The site on TsaE, a bacterial tRNA threonylcarbamoyladenosine biosynthesis protein, posed a mixed chemical problem. Acidic and basic side chains lay among prolines, leucines, aromatic rings and glycine backbone, so a binder had to cover nonpolar surface without stranding charges away from water.

Target sequence: MPSRRLLADETATRTAGGKLARLVKPPLFVALKGELGAGKTTFAGGFAAGLGHKGAVASPTFAMVNEYRKLTPRVVHMDLYRAGPLDLPGLALEEYFEDAGAVCLVEWPENAGDLLPKDRLEVTLHHAKEGRTLAWHGTGARSKALAAKWRP

Starting nanobody (VHH): EVQLVESGGGVVQPGGSLRLSCAASGFTIGSYRMYWYRQAAGIERELIASIFLDGPPEYVKSVKGRFTISRDNSENTMYLQMNSLRAEDTGLYYCATYAFSEPLPLGVLHWGQGTLVTVSS

Folding the sequences together gives this model.
């Protein structure tokens, strides 16, 4: 059963990401689901800030991958919005997804097709009348344990 | 539930044209990446084209310039216009998607039943 919470505003979305960041140990894959403008990049920014990142976080829509190598754990932020099936081999996604020292935050994970790690935290943001709804669940042992601990 | 139904296959001569349709139900095709695959006898299914939102369609080299993928969101239907058909285009044509909604999980590919295209030589 997915857990759910109402996030009142952009600050609440950022705070939820930061709270998750304080709980994580690599490796971890986070699938950020939701429609355009639902707050996925705000969430990722809060996550990075929770690990000490200073500065703005923008979605890497065109570059597809931003690495935050100075963070501990390292953060790999991907946006697969523009990733077609012919682009996937050239991105070498498996190398990022299987990196034992990293946490991957992936927007538009459906465009990775069946390359997604089996053990992943799925996080869904939807627009609501007031703010956003946040839903989350894990698909494997590590992600389920994390999902149970997270209090966004 | 998610259903994909292909139609429009048939027998054509080399150089001819066919238009395939993929009628979708259970999800909105405009919200997900949609795919065309084909399968010749004794061969694995191969991706031939895809389309997603406002991005350009993608085609494999063997069909680029001859096939055109499109969709009509008001009809919830995707199309494949196939021109200049060749004998090697013979096979079953499937539409597919990684669409997800309850109970459909992320990372699972959904297929239609396929429609047969035969290019007589």
């Amino acid at each position: 059963m997915p857990s759910r919470r109402l996030l009142a505003d952009e600050t609440a979305t950022r705070t939820a990401g930061g709270k998750l960041a304080r709980l994580v140990k690599p490796p971890l894959f986070v699938a950020l689901k939701g429609e355009l403008g639902a707050g996925k990049t705000t969430f990722a920014g809060g996550f990075a800030a929770g690990l000490g990142h200073k500065g703005a976080v923008a979605s890497p829509t065109f570059a597809m991958v931003n690495e935050y190598r100075k963070l501990t754990p390292r953060v790999v932020h991907m946006d697969l919005y523009r990733a077609g099936p012919l682009d996937l081999p050239g991105l070498a996604l498996e190398e990022y997804f299987e990196d034992a020292g990293a946490v991957c935050l992936v927007e538009w994970p459906e465009n990775a097709g069946d390359l997604l790690p089996k053990d992943r935290l799925e996080v869904t943001l939807h627009h609501a009348k007031e703010g956003r709804t946040l839903a989350w669940h894990g698909t494997g042992a590590r992600s389920k344990a994390l999902a149970a601990k997270w209090r966004p | 539930e998610v259903q994909l139904v292909e139609s429009g296959g048939g027998v054509v001569q080399p150089g001819g044209s066919l238009r395939l349709s993929c009628a979708a139900s259970g999800f909105t095709i405009g919200s997900y990446r949609m795919y065309w695959y084909r399968q010749a006898a004794g061969i694995e299914r191969e991706l031939i084209a895809s389309i997603f939102l406002d991005g350009p369609p993608e085609y494999v080299k063997s069909v680029k310039g001859r096939f055109t993928i499109s969709r009509d969101n008001s009809e919830n239907t995707m199309y494949l216009q196939m021109n200049s058909l060749r004998a090697e285009d013979t096979g079953l044509y499937y539409c597919a998607t990684y669409a997800f909604s309850e109970p459909l999980p992320l990372g699972v590919l959904h297929w239609g039943q396929g429609t047969l295209v035969t290019v007589s030589s």

All structures and binding outcomes here were computed, not measured. Numbering runs sequentially along each chain, with no antibody scheme. Every substitution was made in the binder, on the current lead (the best design up to that point).

## Variant 1: Asp54 and Gly107

Asp54 to Tyr with Gly107 to Gln was predicted to destabilize the complex. Asp54 in CDR2 had only grazed target Tyr81, while Gly107 in CDR3 had brushed target Gly113, Asp114 and Leu116. The variant could not be placed reliably. Crowding by either larger side chain was possible, but the two effects could not be separated, and the start remained the lead.

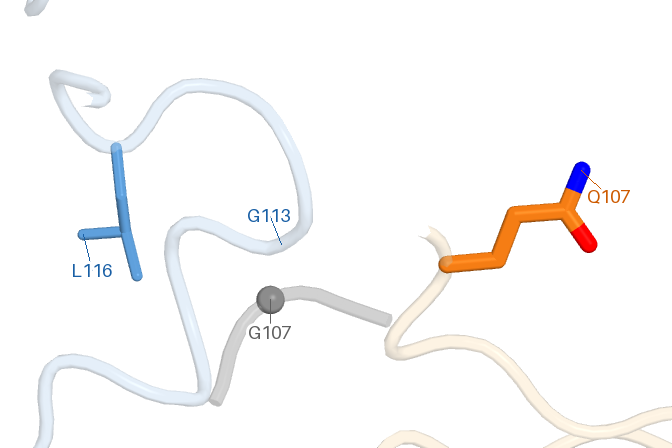
Gly107 to Gln, laid onto the earlier pose, with the old residue gray, the new one orange and target Gly113 and Leu116 blue. Throughout, dashed lines are the polar contacts of just the one model drawn; the text counts only contacts that most of the models share.

## Variant 2: Tyr32

With Tyr32 to Phe, predicted affinity increased over the current lead. Neither ring at this CDR1 position held a steady target contact, although binder Phe52 gained packing against target Asn111. Removing the hydroxyl may have acted indirectly, but the contacts gave no clear explanation. Phe32 was carried forward.

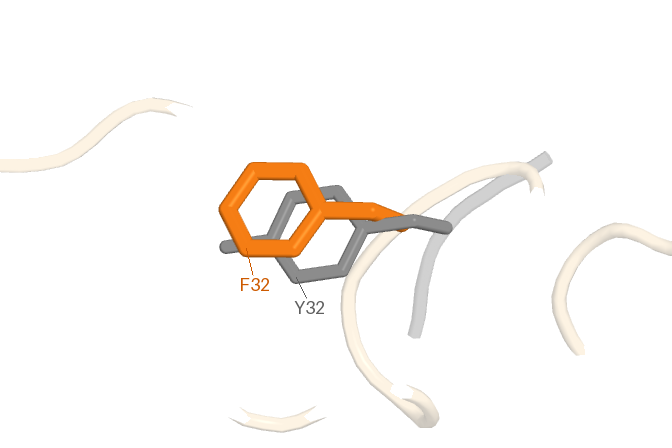
Tyr32 to Phe, with no target residue near enough to be drawn.

## Variant 3: Phe100 and Pro103

Given Phe100 to Trp and Pro103 to Asp, both in CDR3, the nanobody was expected to bind far better. Phe100 had rested against target Lys33 and Glu110. Trp kept both, reached target Thr124 and hydrogen-bonded to Glu110, as its larger ring and NH donor allow. Binder position 103 made no lasting contact before or after, and binder Arg33 and Phe52 let go of target Asn111.

The contacts pointed toward Trp, but neither substitution was tested alone, so the credit belonged to the pair. Both were kept.

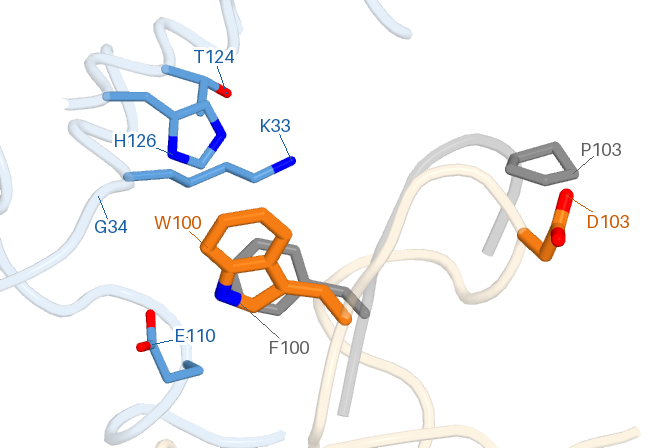
Phe100 to Trp and Pro103 to Asp, with target Lys33, Gly34, Glu110, Thr124 and His126.

## Variant 4: Arg33 and Leu53

Next came Arg33 to Lys in CDR1 with Leu53 to Tyr in CDR2, and modelled affinity was sharply lowered. Arg33 had lain against target Pro85, whereas Lys met target Gly84 and hydrogen-bonded to the Ala83 backbone. Tyr53, like Leu, contacted target Tyr81.

Packing shifted elsewhere too: binder Ser50 and Glu58 lost target Pro85 and Gly84, while binder Leu47 and Tyr98 gained target Leu86 and Glu110. These exchanges did not single out a cause, and the pair was dropped.

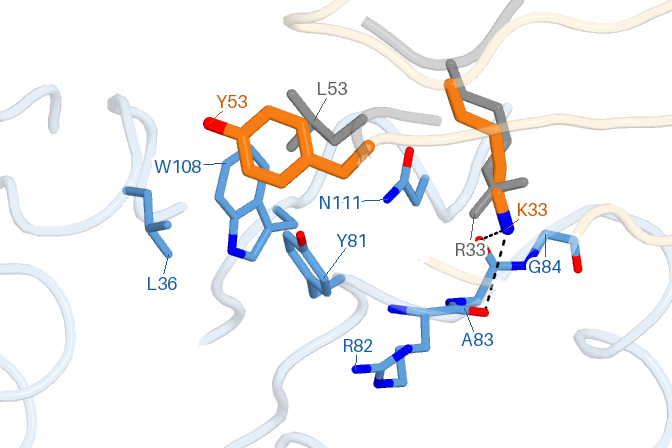
Arg33 to Lys and Leu53 to Tyr, with target residues including Tyr81, Ala83, Gly84 and Trp108.

## Variant 5: Glu58 and Tyr98

Glu58 to Gln with Tyr98 to Arg seemed to hurt predicted binding. In CDR2, Gln58 kept the contacts with target Gly84 and Leu86 and replaced a close approach of like charges at target Asp87 with a hydrogen bond. In CDR3, Arg98 stayed on target Gly113 and exchanged packing on Asp114 for a salt bridge. Both changes looked attractive electrostatically, yet the current lead stood.

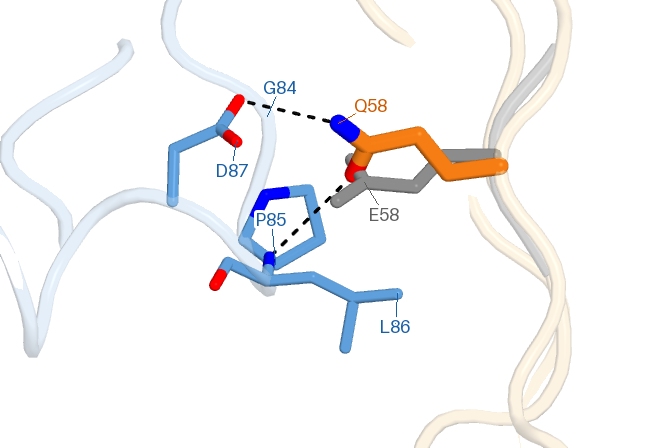
Glu58 to Gln, with target Gly84, Pro85, Leu86 and Asp87.

## Variant 6: Tyr98

Tested alone, Tyr98 to Arg came out behind the current lead in the prediction. Arg again touched target Gly113 and paired with Asp114, where Tyr had packed against both. A surface salt bridge often barely repays the cost of stripping water from its charges, and this one may have been worth less than the ring's packing. Tyr98 stayed.

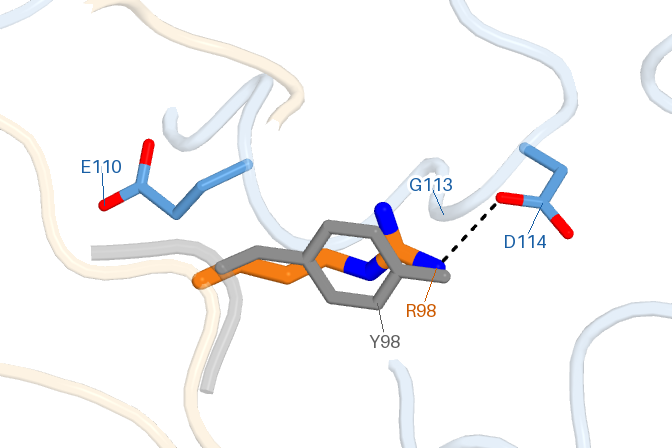
Tyr98 to Arg, with target Glu110, Gly113 and Asp114.

## Variant 7: Leu106

Leu106 to Trp was computed to destabilize the complex severely. This CDR3 leucine had nestled among target Lys33, Pro109, Glu110, Leu116 and Glu122, with its backbone hydrogen-bonded to target Arg120. No dependable pose emerged with Trp, plausibly because the indole was too large for that space. It was discarded.

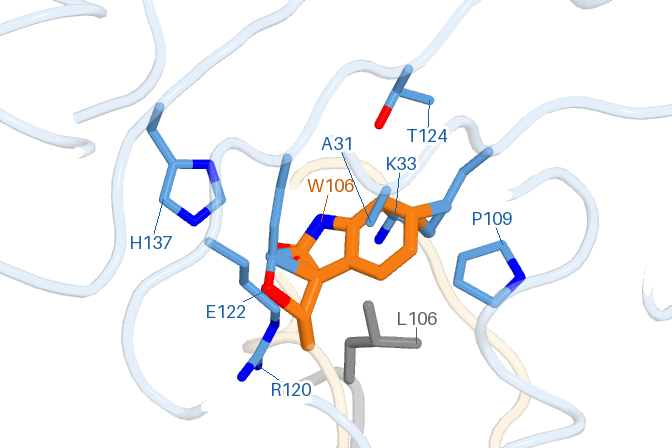
Leu106 to Trp, with target residues including Lys33, Pro109, Arg120 and Glu122.

## Variant 8: Leu106

With Leu106 to Ile, predicted affinity fell far below the current lead. Ile preserved the backbone bond to target Arg120 and most of the packing, losing only target Glu110. The two side chains are equal in size, but Ile branches nearer the backbone, so the site appeared to select for shape as well as hydrophobicity. Leu106 was retained.

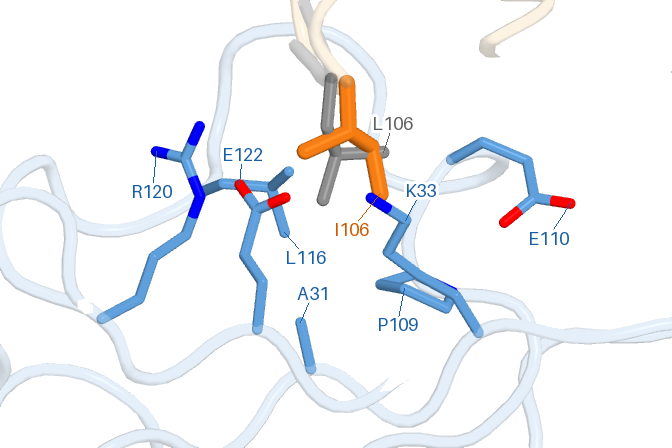
Leu106 to Ile, with target residues including Lys33, Pro109, Glu110 and Leu116.

## Variant 9: Tyr98

Given Tyr98 to His, the nanobody was expected to bind far worse. His kept target Gly113 and gained a hydrogen bond to the target Glu110 backbone, but lost the packing on Asp114. As with Arg, a new polar interaction apparently failed to replace the broad tyrosine ring, and the lead was unchanged.

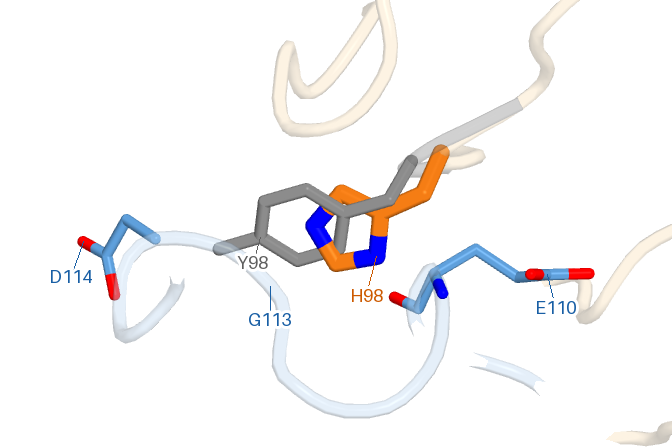
Tyr98 to His, with target Glu110, Gly113 and Asp114.

## Variant 10: Asp54 and Leu106

For Asp54 to Met with Leu106 to Glu, modelled affinity was greatly lowered. Asp54 had made only glancing contact with target Tyr81, whereas Leu106 was well surrounded, and the variant had no trustworthy pose. A carboxylate beside target Glu110 and Glu122 was a likely liability, though Met54 could have contributed. Neither was kept.

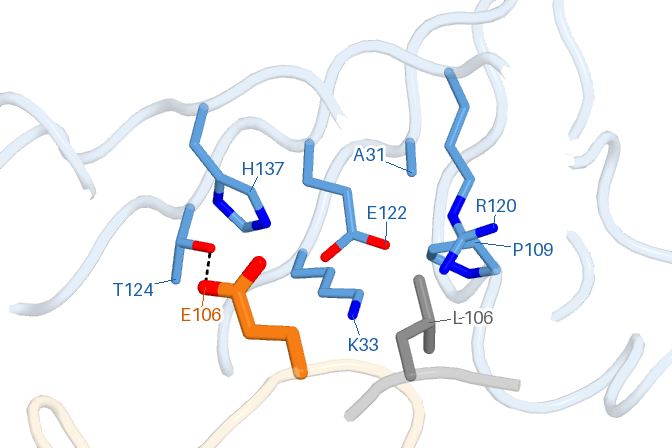
Leu106 to Glu, with target residues including Lys33, Pro109, Arg120 and Glu122.

## Variant 11: Leu53

Leu53 to Gly seemed to help predicted binding. Leu had packed against target Tyr81, which Gly scarcely reached, but binder Arg33 gained contact with target Gly84 and binder Tyr98 with target Glu110. Removing bulk or freeing the CDR2 backbone may have let the other loops settle more favorably. Gly53 joined the current lead.

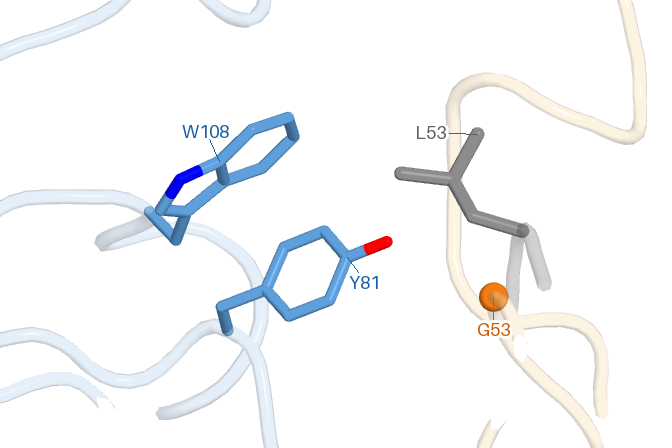
Leu53 to Gly, with target Tyr81 and Trp108.

## Variant 12: Tyr35

Tyr35 to Arg came out about level with the current lead in the prediction. Either CDR1 side chain lay against target Pro85, suggesting that arginine could supply comparable packing. Binder Leu47, Glu58 and Val60 added contacts with target Leu86 without a net benefit, so Tyr35 stayed.

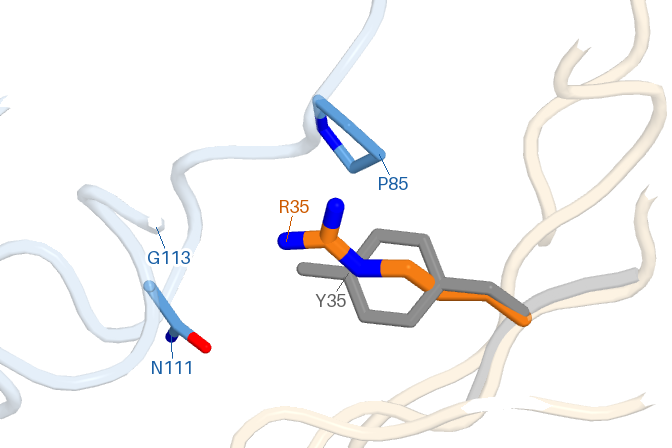
Tyr35 to Arg, with target Pro85, Asn111 and Gly113.

## Variant 13: Phe52

Phe52 to Met left the computed stability of the complex essentially unchanged. Met covered target Tyr81 and Trp108 as Phe had, so this CDR2 position seemed to need nonpolar bulk more than aromaticity. The lead kept Phe52.

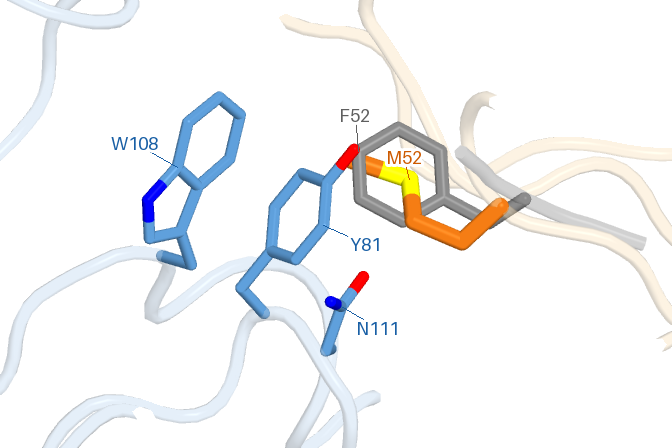
Phe52 to Met, with target Tyr81, Trp108 and Asn111.

## Variant 14: Ser101 and Leu106

With Ser101 to Asp and Leu106 to Ile, predicted affinity decreased steeply. CDR3 position 101 had no stable target contact in either form. Ile106 again lost target Glu110, while binder Glu58 gained a hydrogen bond to the target Leu86 backbone. Since Ile alone had already been very costly, it was the probable cause. Both were dropped.

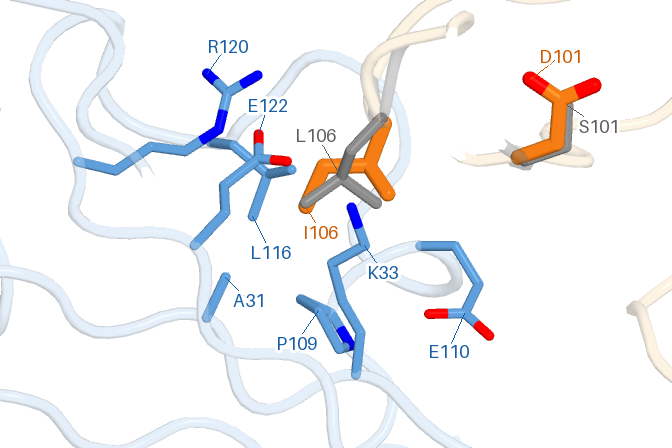
Leu106 to Ile and Ser101 to Asp, with target residues including Lys33, Pro109, Glu110 and Leu116.

## Variant 15: Tyr35

Given Tyr35 to Phe, the nanobody was expected to bind worse. The ring still sat against target Pro85, so the contacts did not explain the loss. Because Arg had been tolerated, a polar tip may have mattered here. Tyr35 was retained.

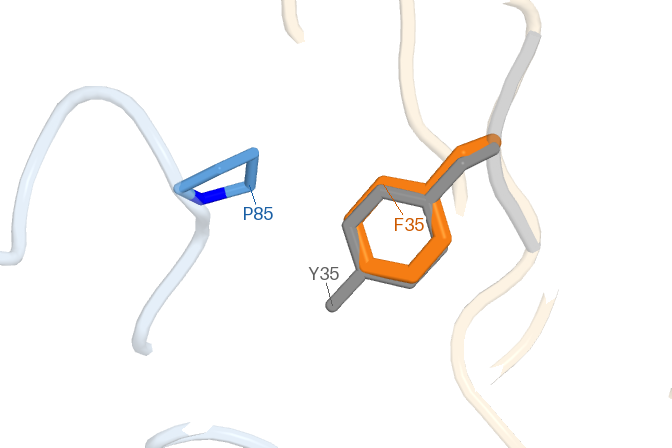
Tyr35 to Phe, with target Pro85.

## Variant 16: Phe32

For Phe32 to Met, modelled affinity was much lower. In the current lead, Phe32 had come to rest against target Glu110. Met only skimmed that residue, and binder Tyr98 lost its own contact with it. A rigid ring may have supported this cluster better than a flexible chain, and Phe32 stayed.

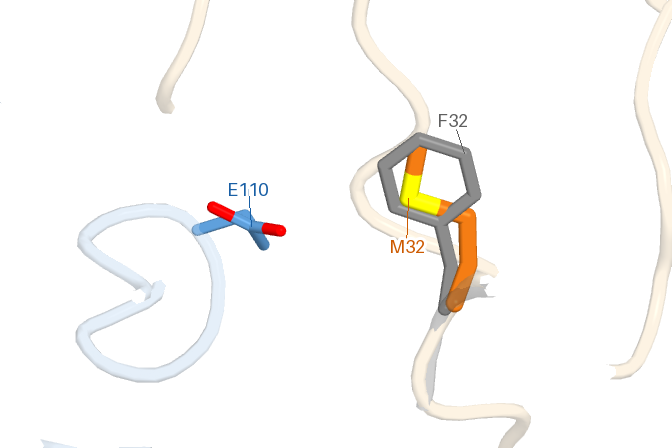
Phe32 to Met, with target Glu110.

## Variant 17: Arg33

Arg33 to Lys, this time alone, seemed to hurt predicted binding badly. Arg had hydrogen-bonded to the target Ala83 backbone and lain against Gly84, while the Lys variant could not be positioned with confidence. The charge was conserved, so the flat guanidinium group and its several donors were probably what counted. Arg33 remained.

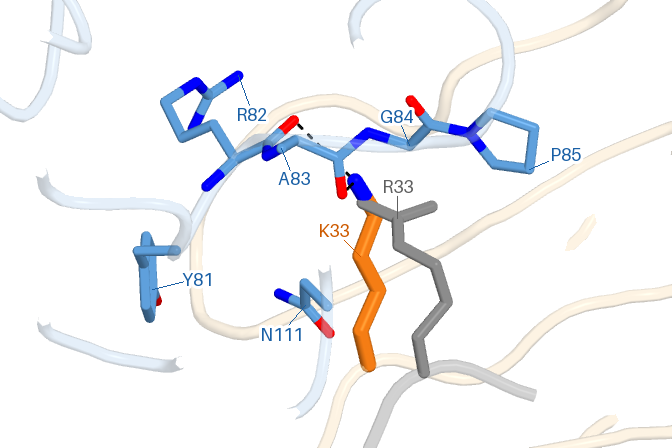
Arg33 to Lys, with target residues including Ala83, Gly84, Pro85 and Asn111.

## Variant 18: Tyr98

Tyr98 to Gln came out far behind the current lead in the prediction. Tyr had covered target Glu110 and Gly113, and Gln yielded no reliable pose. Together with Arg and His, this suggested a need for a large flat ring over the glycine's exposed backbone. Gln was not kept.

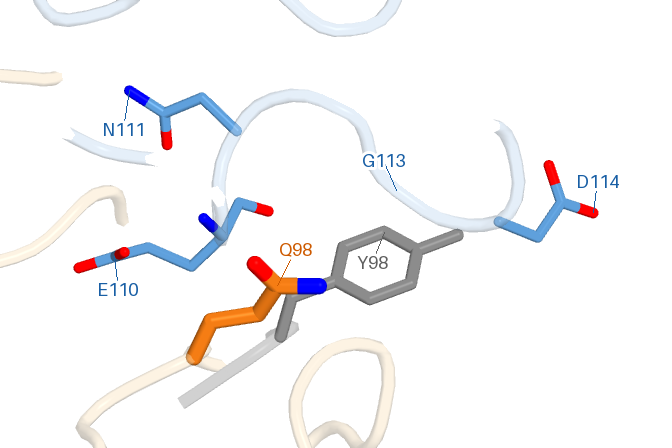
Tyr98 to Gln, with target Glu110, Asn111, Gly113 and Asp114.

## The resulting design and what the site favored

The best design was variant 11, predicted to bind far better than the start. It carried Tyr32 to Phe, Leu53 to Gly, Phe100 to Trp and Pro103 to Asp.

Final sequence: EVQLVESGGGVVQPGGSLRLSCAASGFTIGSFRMYWYRQAAGIERELIASIFGDGPPEYVKSVKGRFTISRDNSENTMYLQMNSLRAEDTGLYYCATYAWSEDLPLGVLHWGQGTLVTVSS

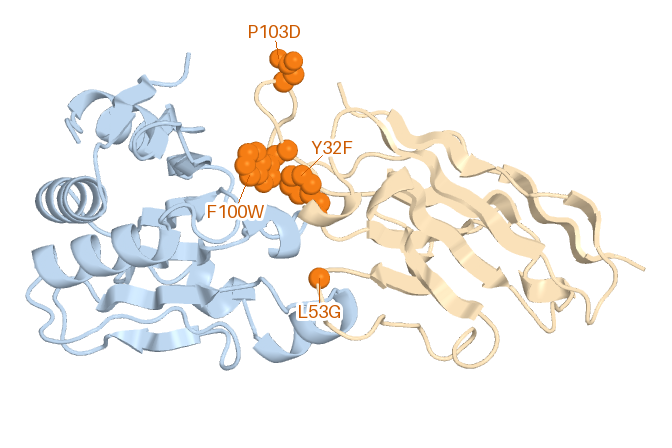
The final complex, with the target pale blue, the binder pale orange and side chains that differ from the start as orange spheres.

The predictions favored an interface built on closely fitted CDR3 side chains around target Glu110. That meant leucine at binder position 106, tyrosine at 98, and tryptophan at 100, which was assessed only together with Asp103. In CDR1 they favored phenylalanine at 32 and arginine at 33, the latter against the backbone of target Ala83 and Gly84.

Other binder positions allowed more choice. Position 52 accepted Phe or Met over the target's aromatic rings, position 35 preferred Tyr or Arg to Phe, and position 53 did better as Gly than as Leu. In the final model, binder Asp54 and Glu102 formed salt bridges with target Arg82 and Arg4, though their value was never isolated.

The predictions argued against changing the size or branching of binder Leu106, trading the Tyr98 ring for a polar contact, or assuming that Leu to Ile and Arg to Lys were harmless. At these central positions, fit appeared to count for more than an added hydrogen bond or charge pair.